A binder for this site on DNA-3-methyladenine glycosylase II from Alphaproteobacteria has to match a chemically mixed surface, where arginines and lysines lie among aromatic and aliphatic side chains, a few acids and polar loops. It must cover the nonpolar groups without stripping water from polar ones that then find no partner. All structures and binding effects described here are computed predictions, and experiments could give different answers.

The target sequence is: MNLDIAGDAKKLATSDPHFSELISKIGLPRERYREPTLATLIHIIVSQQISLTAAESIWRKFNAEISNITPNSIINLGAQRLREIGFTRSKSTATLNLCQQMQDKTFDINAISSMDDHNAKNYIMRLRGFGEWSASIFLIFCLGRGDIWPSGDVALQEATRSLKKLSFRPTPKQMDKISLAWQPWRSTAAHLLWHYYAEVVRNKKIKKLEGFQ

The starting design, a 69-residue minibinder, is: MTLREVAREVVREVLAEMGLSDEELVDDALEFFLEELGADPNRRVNLSPEERDELFYLVMAIRQARNRQ

Here is the predicted structure of the unmutated complex.
Amino acid sequence: MNLDIAGDAKKLATSDPHFSELISKIGLPRERYREPTLATLIHIIVSQQISLTAAESIWRKFNAEISNITPNSIINLGAQRLREIGFTRSKSTATLNLCQQMQDKTFDINAISSMDDHNAKNYIMRLRGFGEWSASIFLIFCLGRGDIWPSGDVALQEATRSLKKLSFRPTPKQMDKISLAWQPWRSTAAHLLWHYYAEVVRNKKIKKLEGFQ
Amino acid sequence: MTLREVAREVVREVLAEMGLSDEELVDDALEFFLEELGADPNRRVNLSPEERDELFYLVMAIRQARNRQ
Repeated sequence: MNLDIAGDAKKLATSDPHFSELISKIGLPRERYREPTLATLIHIIVSQQISLTAAESIWRKFNAEISNITPNSIINLGAQRLREIGFTRSKSTATLNLCQQMQDKTFDINAISSMDDHNAKNYIMRLRGFGEWSASIFLIFCLGRGDIWPSGDVALQEATRSLKKLSFRPTPKQMDKISLAWQPWRSTAAHLLWHYYAEVVRNKKIKKLEGFQ
Repeated sequence: MTLREVAREVVREVLAEMGLSDEELVDDALEFFLEELGADPNRRVNLSPEERDELFYLVMAIRQARNRQ
């Protein structure tokens, strides 16, 4: 269920000195997990592409309207009321499509736990609003899968460039290939690299921007 | 151009790369980025093509990080 970041990081550090150096410099990231529920999926949809403050405001209004988050209660609430709460048209559509699929039993959150990573990713990607990257994020943070590589993640590309001192930012395909060396702990590798991006790489980029004329 | 004006253009490009062309999303994404950046949005800037490219990837990384939360 939950990812053992500390344990897996030790294994990564044993086989790759870049991770040993990373952990020595900035420590381990905080664990962060969310229950794989309908509420979590809707919260993900609501939160897409807006500020934390805006997402929290919408989520608060949503919970004031819905005491029990169930497919039926959300279908009954309807698209117009979701729009009035603050969902965009596309988010309302995605939320209602998700709820309809759960009502029709064509999507079952509980079935995901029995699927391997490949089938689970494809299953989640059937949902409107979930591509390969967001399905990978759900598998890592909500299902605690140990060996997921979120292809196309720019922070991971930039962190790898910086940590390995590469002259180029790896493409998504190049990163997919590089990450094979981190099997079977690619989810923990991603956590470490996200931590490195946030603590080291992003601050350098922001300082560089402050020097723009 | 101000940093806000350049960042708006870059945010629009990042969202378009993600398949999103909704202008209300651009405004919300811009405000999130400016909050994360912490720089004066009224500051005037003249970015080289390389600096604009770096801004593009910074915006994209910040958007992805937000979406991981």

Binder helix 3 supplies most of the starting interface, meeting target W133, D153, V154 and their neighbours. Helix 2 reaches target S51, R202, I206 and L209, and the loop between these helices lies along the target's C-terminus. Each mutant is compared with the current lead, initially this design.

L58Y, in helix 3, is predicted to be strongly deleterious. The leucine rests against target K205 and L209, whereas the tyrosine mutant cannot be placed on the target with confidence. Its contacts are therefore unknown, although a plausible inference is that the ring is too large for the space beside this target helix.

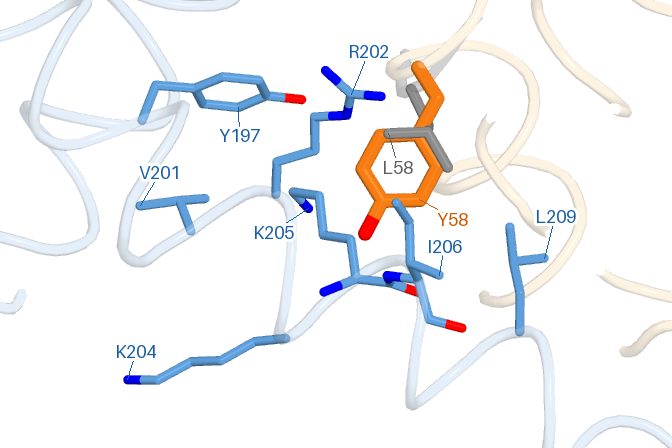
L58Y is overlaid on the earlier design's pose, with the old side chain gray, the new one orange and target residues, including K205, I206 and L209, blue. Dashes in these pictures mark polar contacts in a single prediction; the text counts only contacts that most of the models share.

F32K, in helix 2, is predicted to be neutral and is not kept. Phenylalanine and lysine both lie against target S51, suggesting that the lysine's methylene groups can stand in for the ring at this contact.

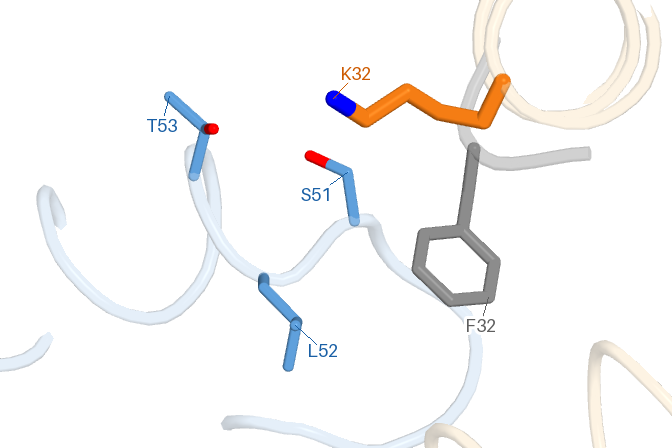
F32K is shown with target S51, L52 and T53.

The helix 3 mutant E54W is a poorer predicted binder. The glutamate forms a salt bridge with target K205 but sits near the like charge of target E158. Tryptophan removes both interactions and leans on target K205, K208 and F212. The added nonpolar contact apparently does not repay the lost ion pair.

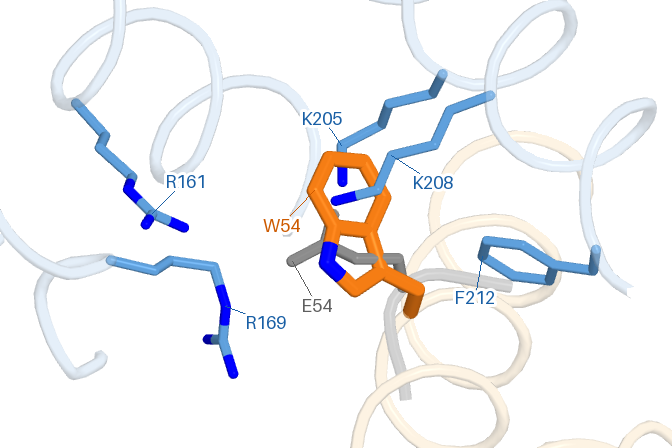
E54W is shown with target residues including K205, K208 and F212.

D28Q, in helix 2, is superior by the score and becomes the current lead. The aspartate only grazes target Q49, I50 and S51, while the longer, uncharged glutamine settles against I50. Binder F32 also reaches I50, and binder E24 gains a salt bridge with target R83, although binder L20, L58 and I62 lose contacts with target Q49, K205 and R202, respectively. An amide is probably easier than a carboxylate to accommodate beside an isoleucine.

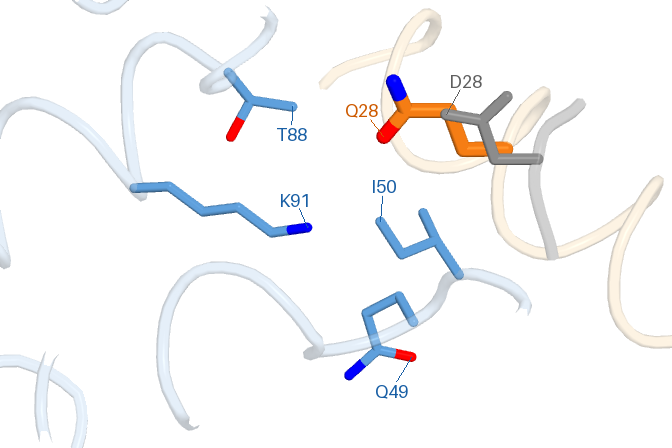
D28Q is shown with target Q49, I50, T88 and K91.

Combining E36D in helix 2 with E51R in helix 3 is expected to reduce affinity greatly. Yet position 36 keeps its salt bridge with target R202, position 51 stays against target F212, and binder R63 and Q64 even gain contacts. The contacts thus do not explain the result. A shorter acid or a new positive charge near the target's lysine-rich helix could be costly, but the pair does not separate these possibilities.

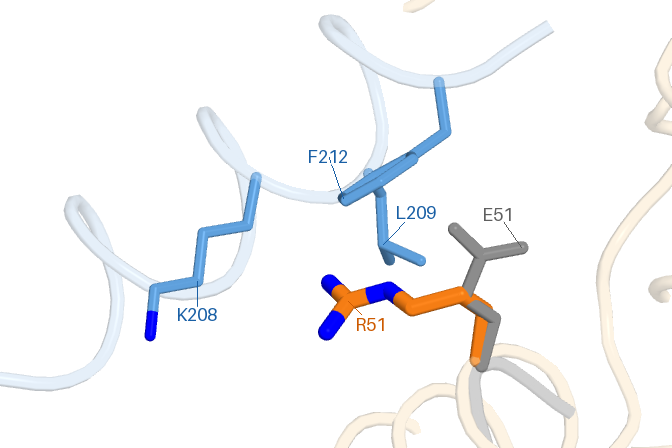
E51R is shown with target K208, L209 and F212.

N67M, near the end of helix 3, leaves predicted affinity about the same and is not carried forward. The asparagine touches target Q48 and W133 and hydrogen-bonds to the backbone of target Q49. Methionine retains only the W133 contact, and the bridge from binder E24 to target R83 also disappears. A favourable fit between thioether and indole may offset these losses.

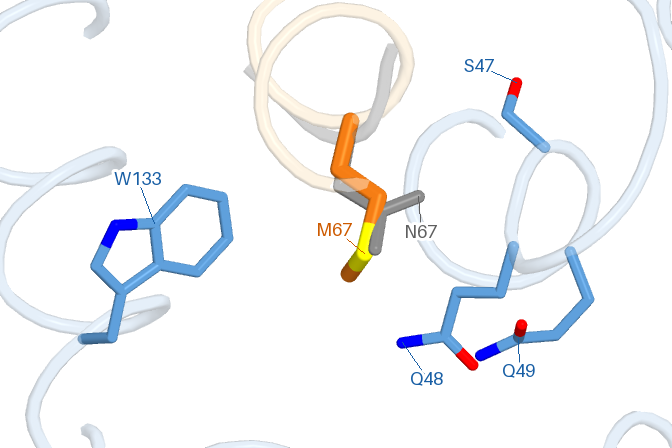
N67M is shown with target S47, Q48, Q49 and W133.

E51I is inferior by the score. Like the glutamate, isoleucine lies against target F212, but binder L47 loses its own contact with that ring. The branched, nonpolar side chain may disturb how the target's tail sits against the binder loop.

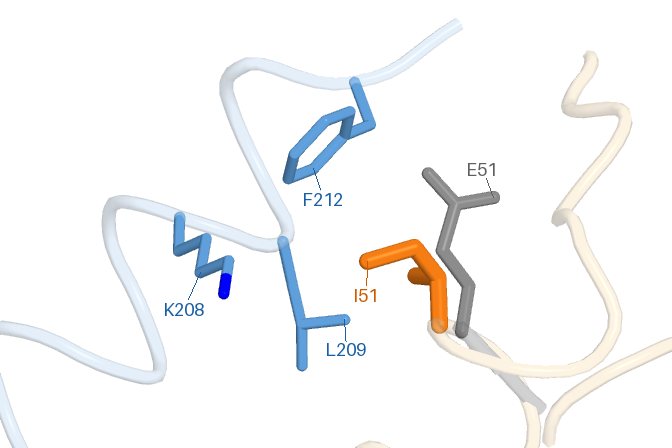
E51I is shown with target K208, L209 and F212.

A61F, in helix 3, gives a much poorer predicted binder. The alanine fits against target V154 and Y197, and phenylalanine additionally reaches target A155, E158 and K205. Binder E54 is no longer close to E158, but binder N67 loses its hydrogen bond to the target Q49 backbone. The ring probably displaces a closely seated helix, so touching more of the target need not mean fitting it better.

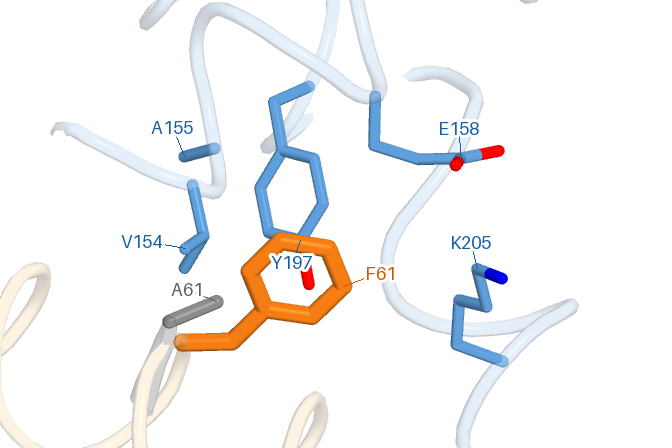
A61F is shown with target V154, A155, E158, Y197 and K205.

At the adjacent position, I62D is level with the current lead by the score and is not adopted. The isoleucine hardly reaches target R202, whereas aspartate forms a salt bridge with it. Binder D22, R63 and R66 gain hydrogen bonds, while binder L25 and R66 lose contact with target Q49 and L52, respectively. These gains and losses, together with the cost of desolvating the charges, may roughly cancel.

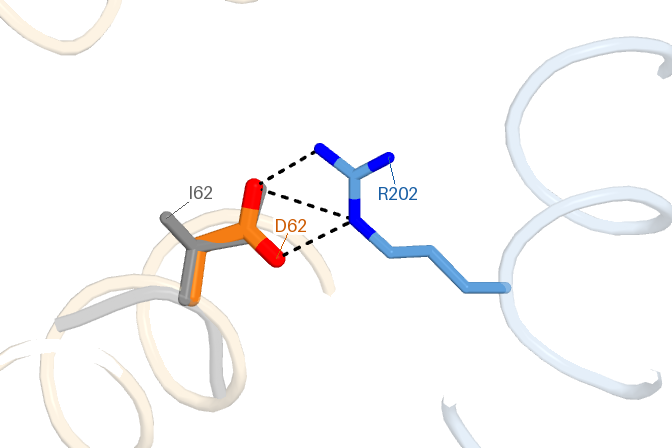
I62D is shown with target R202.

Together, A29H in helix 2 and R68V in helix 3 are predicted to be highly deleterious. Histidine adds a hydrogen bond to the backbone of target Q49, which alanine only brushes, but binder N67 loses its bond to that backbone. Valine keeps the arginine's contacts with target F141 and W194 while giving up W133, I137 and the salt bridge to D153. A new backbone hydrogen bond from binder Q69 to target R32 does not compensate. Losing the arginine is a likely cause, though neither change is tested alone.

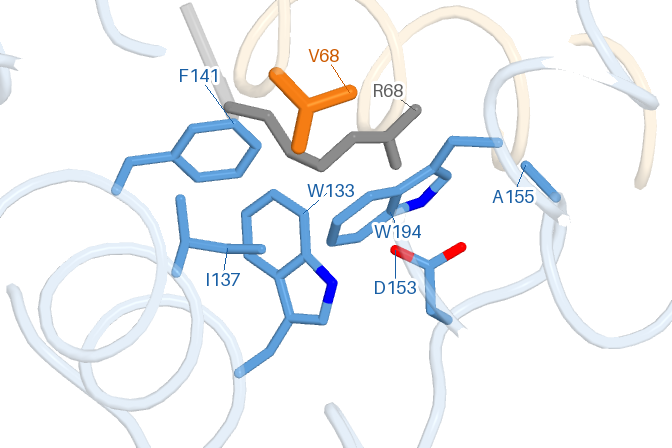
R68V is shown with target residues including W133, I137, F141, D153 and W194.

E51Q is predicted to be neutral, so the current lead still carries only D28Q. Glutamine preserves the contact with target F212. Set beside the isoleucine and arginine mutants, this suggests that a polar side chain of glutamate's shape suits the position and that its negative charge is dispensable.

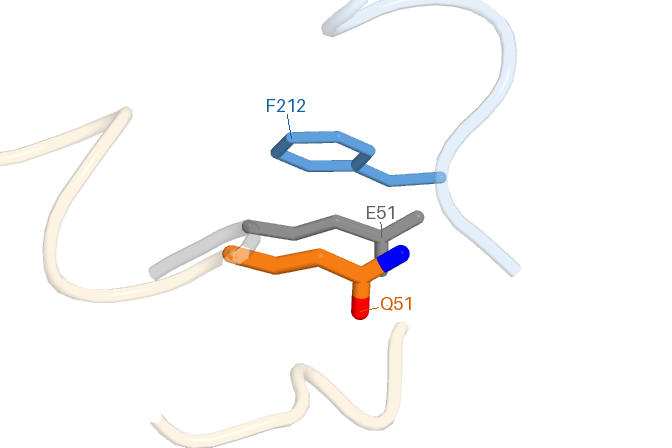
E51Q is shown with target F212.

L25D, early in helix 2, is expected to enhance affinity and joins D28Q in the current lead. The leucine lies against target Q49 and T88. Aspartate stays against T88 and hydrogen-bonds to both it and target S90, while binder N46 regains a backbone hydrogen bond with target Q213. This hydroxyl-bearing patch appears better served by an acceptor than by a hydrocarbon.

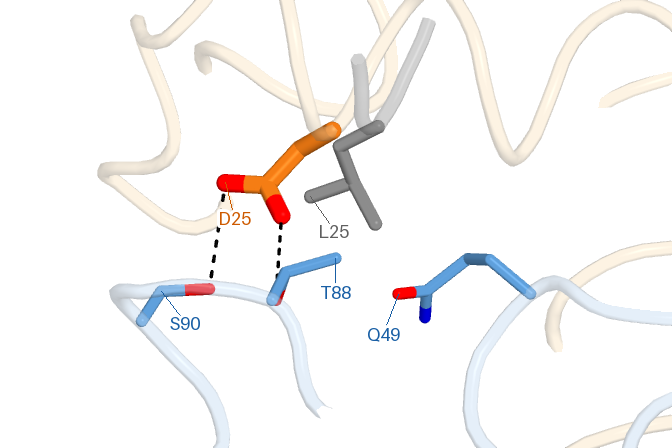
L25D is shown with target Q49, T88 and S90.

Trimming that residue with D25A gives a poorer predicted binder, and the aspartate stays. Alanine makes no lasting contact with the target, so the hydrogen bonds to T88 and S90 vanish. Binder R43 also loses its bond to the target E210 backbone, and binder L58 leaves target I206. This supports the inference that aspartate contributes through its polar contacts, beyond simply being smaller than leucine.

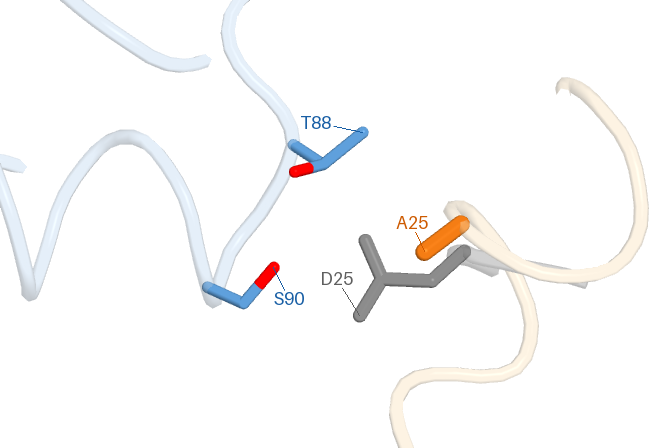
D25A is shown with target T88 and S90.

The helix 2 double mutant E24N with D25H is far inferior by the score. Asparagine gives up the glutamate's salt bridge with target R83 and its contact with target T88, finding no stable partner. Histidine only skims T88 and lacks the aspartate's hydrogen bonds. Binder L15, N46 and L58 lose contacts too. The two acids appear to anchor this end of the helix, although their shares of the loss cannot be assigned.

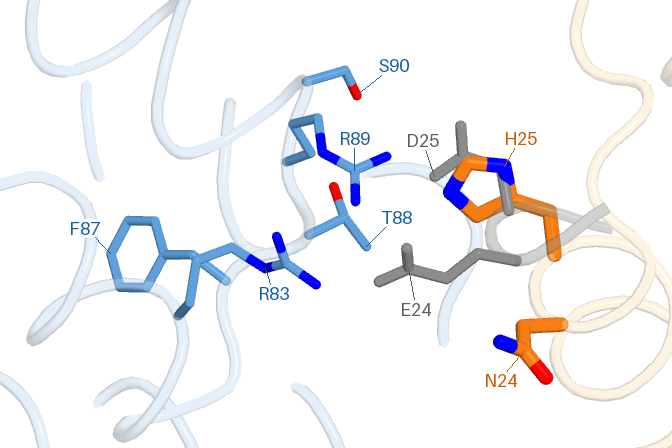
E24N and D25H are shown with target residues including R83, T88, R89 and S90.

L37I in helix 2 with N67Y in helix 3 yields a better predicted binder, and both changes are kept. Isoleucine retains the leucine's contact with target L209 and adds I206. The asparagine, by now only faintly touching target S47 and W133, gives way to a tyrosine that nestles among target I44, Q48, W133 and S134 and hydrogen-bonds to Q48. Binder D53 also regains a salt bridge with target R169. A ring with a polar tip may suit this mixed pocket in a way methionine does not, but either change could account for the gain.

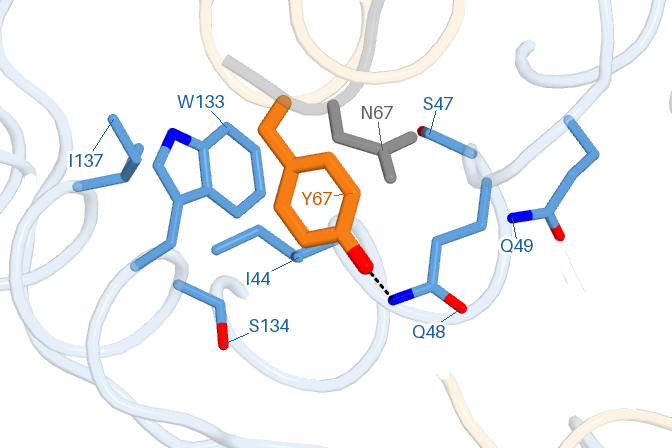
N67Y is shown with target residues including I44, Q48, W133 and S134.

The best design overall carries L25D, D28Q, L37I and N67Y. It is far superior to the start by the score, and its interface is modelled with confidence.

Its sequence is: MTLREVAREVVREVLAEMGLSDEEDVDQALEFFLEEIGADPNRRVNLSPEERDELFYLVMAIRQARYRQ

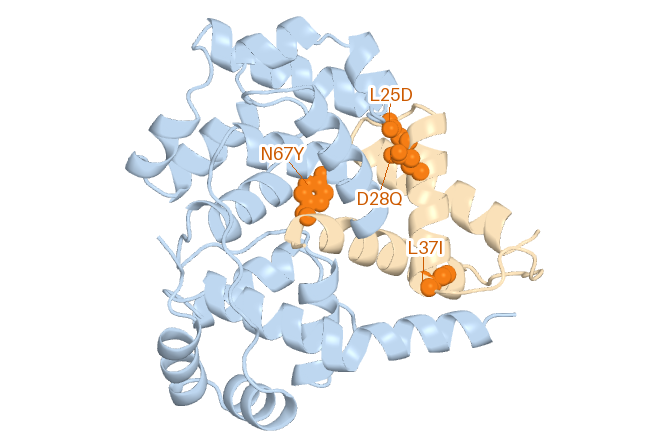
The final complex is shown with the target pale blue, the binder pale orange and the side chains that differ from the start as orange spheres.

On binder helix 2, the predictions favor acids at positions 24 and 25, facing target R83, T88 and S90, and an uncharged glutamine at 28 against target I50. Further along, they favor keeping binder E36 opposite target R202 and an aliphatic residue at 37 against target I206 and L209. On helix 3, the preferred side chains are glutamate at 54 for target K205, leucine at 58 and a small residue at 61 against target V154 and Y197. At its end, they are tyrosine at 67 beside target Q48 and W133, and arginine at 68 reaching target D153 among aromatic rings. Support for the choices at 24, 36, 37, 67 and 68 comes from paired changes and is less certain.

Binder positions 32 and 62 each tolerate the charged replacement tried, and 51 accepts glutamate or glutamine. The predictions disfavor large aromatic residues at 54, 58 and 61, isoleucine at 51, and loss of the hydrogen bonds made by position 25.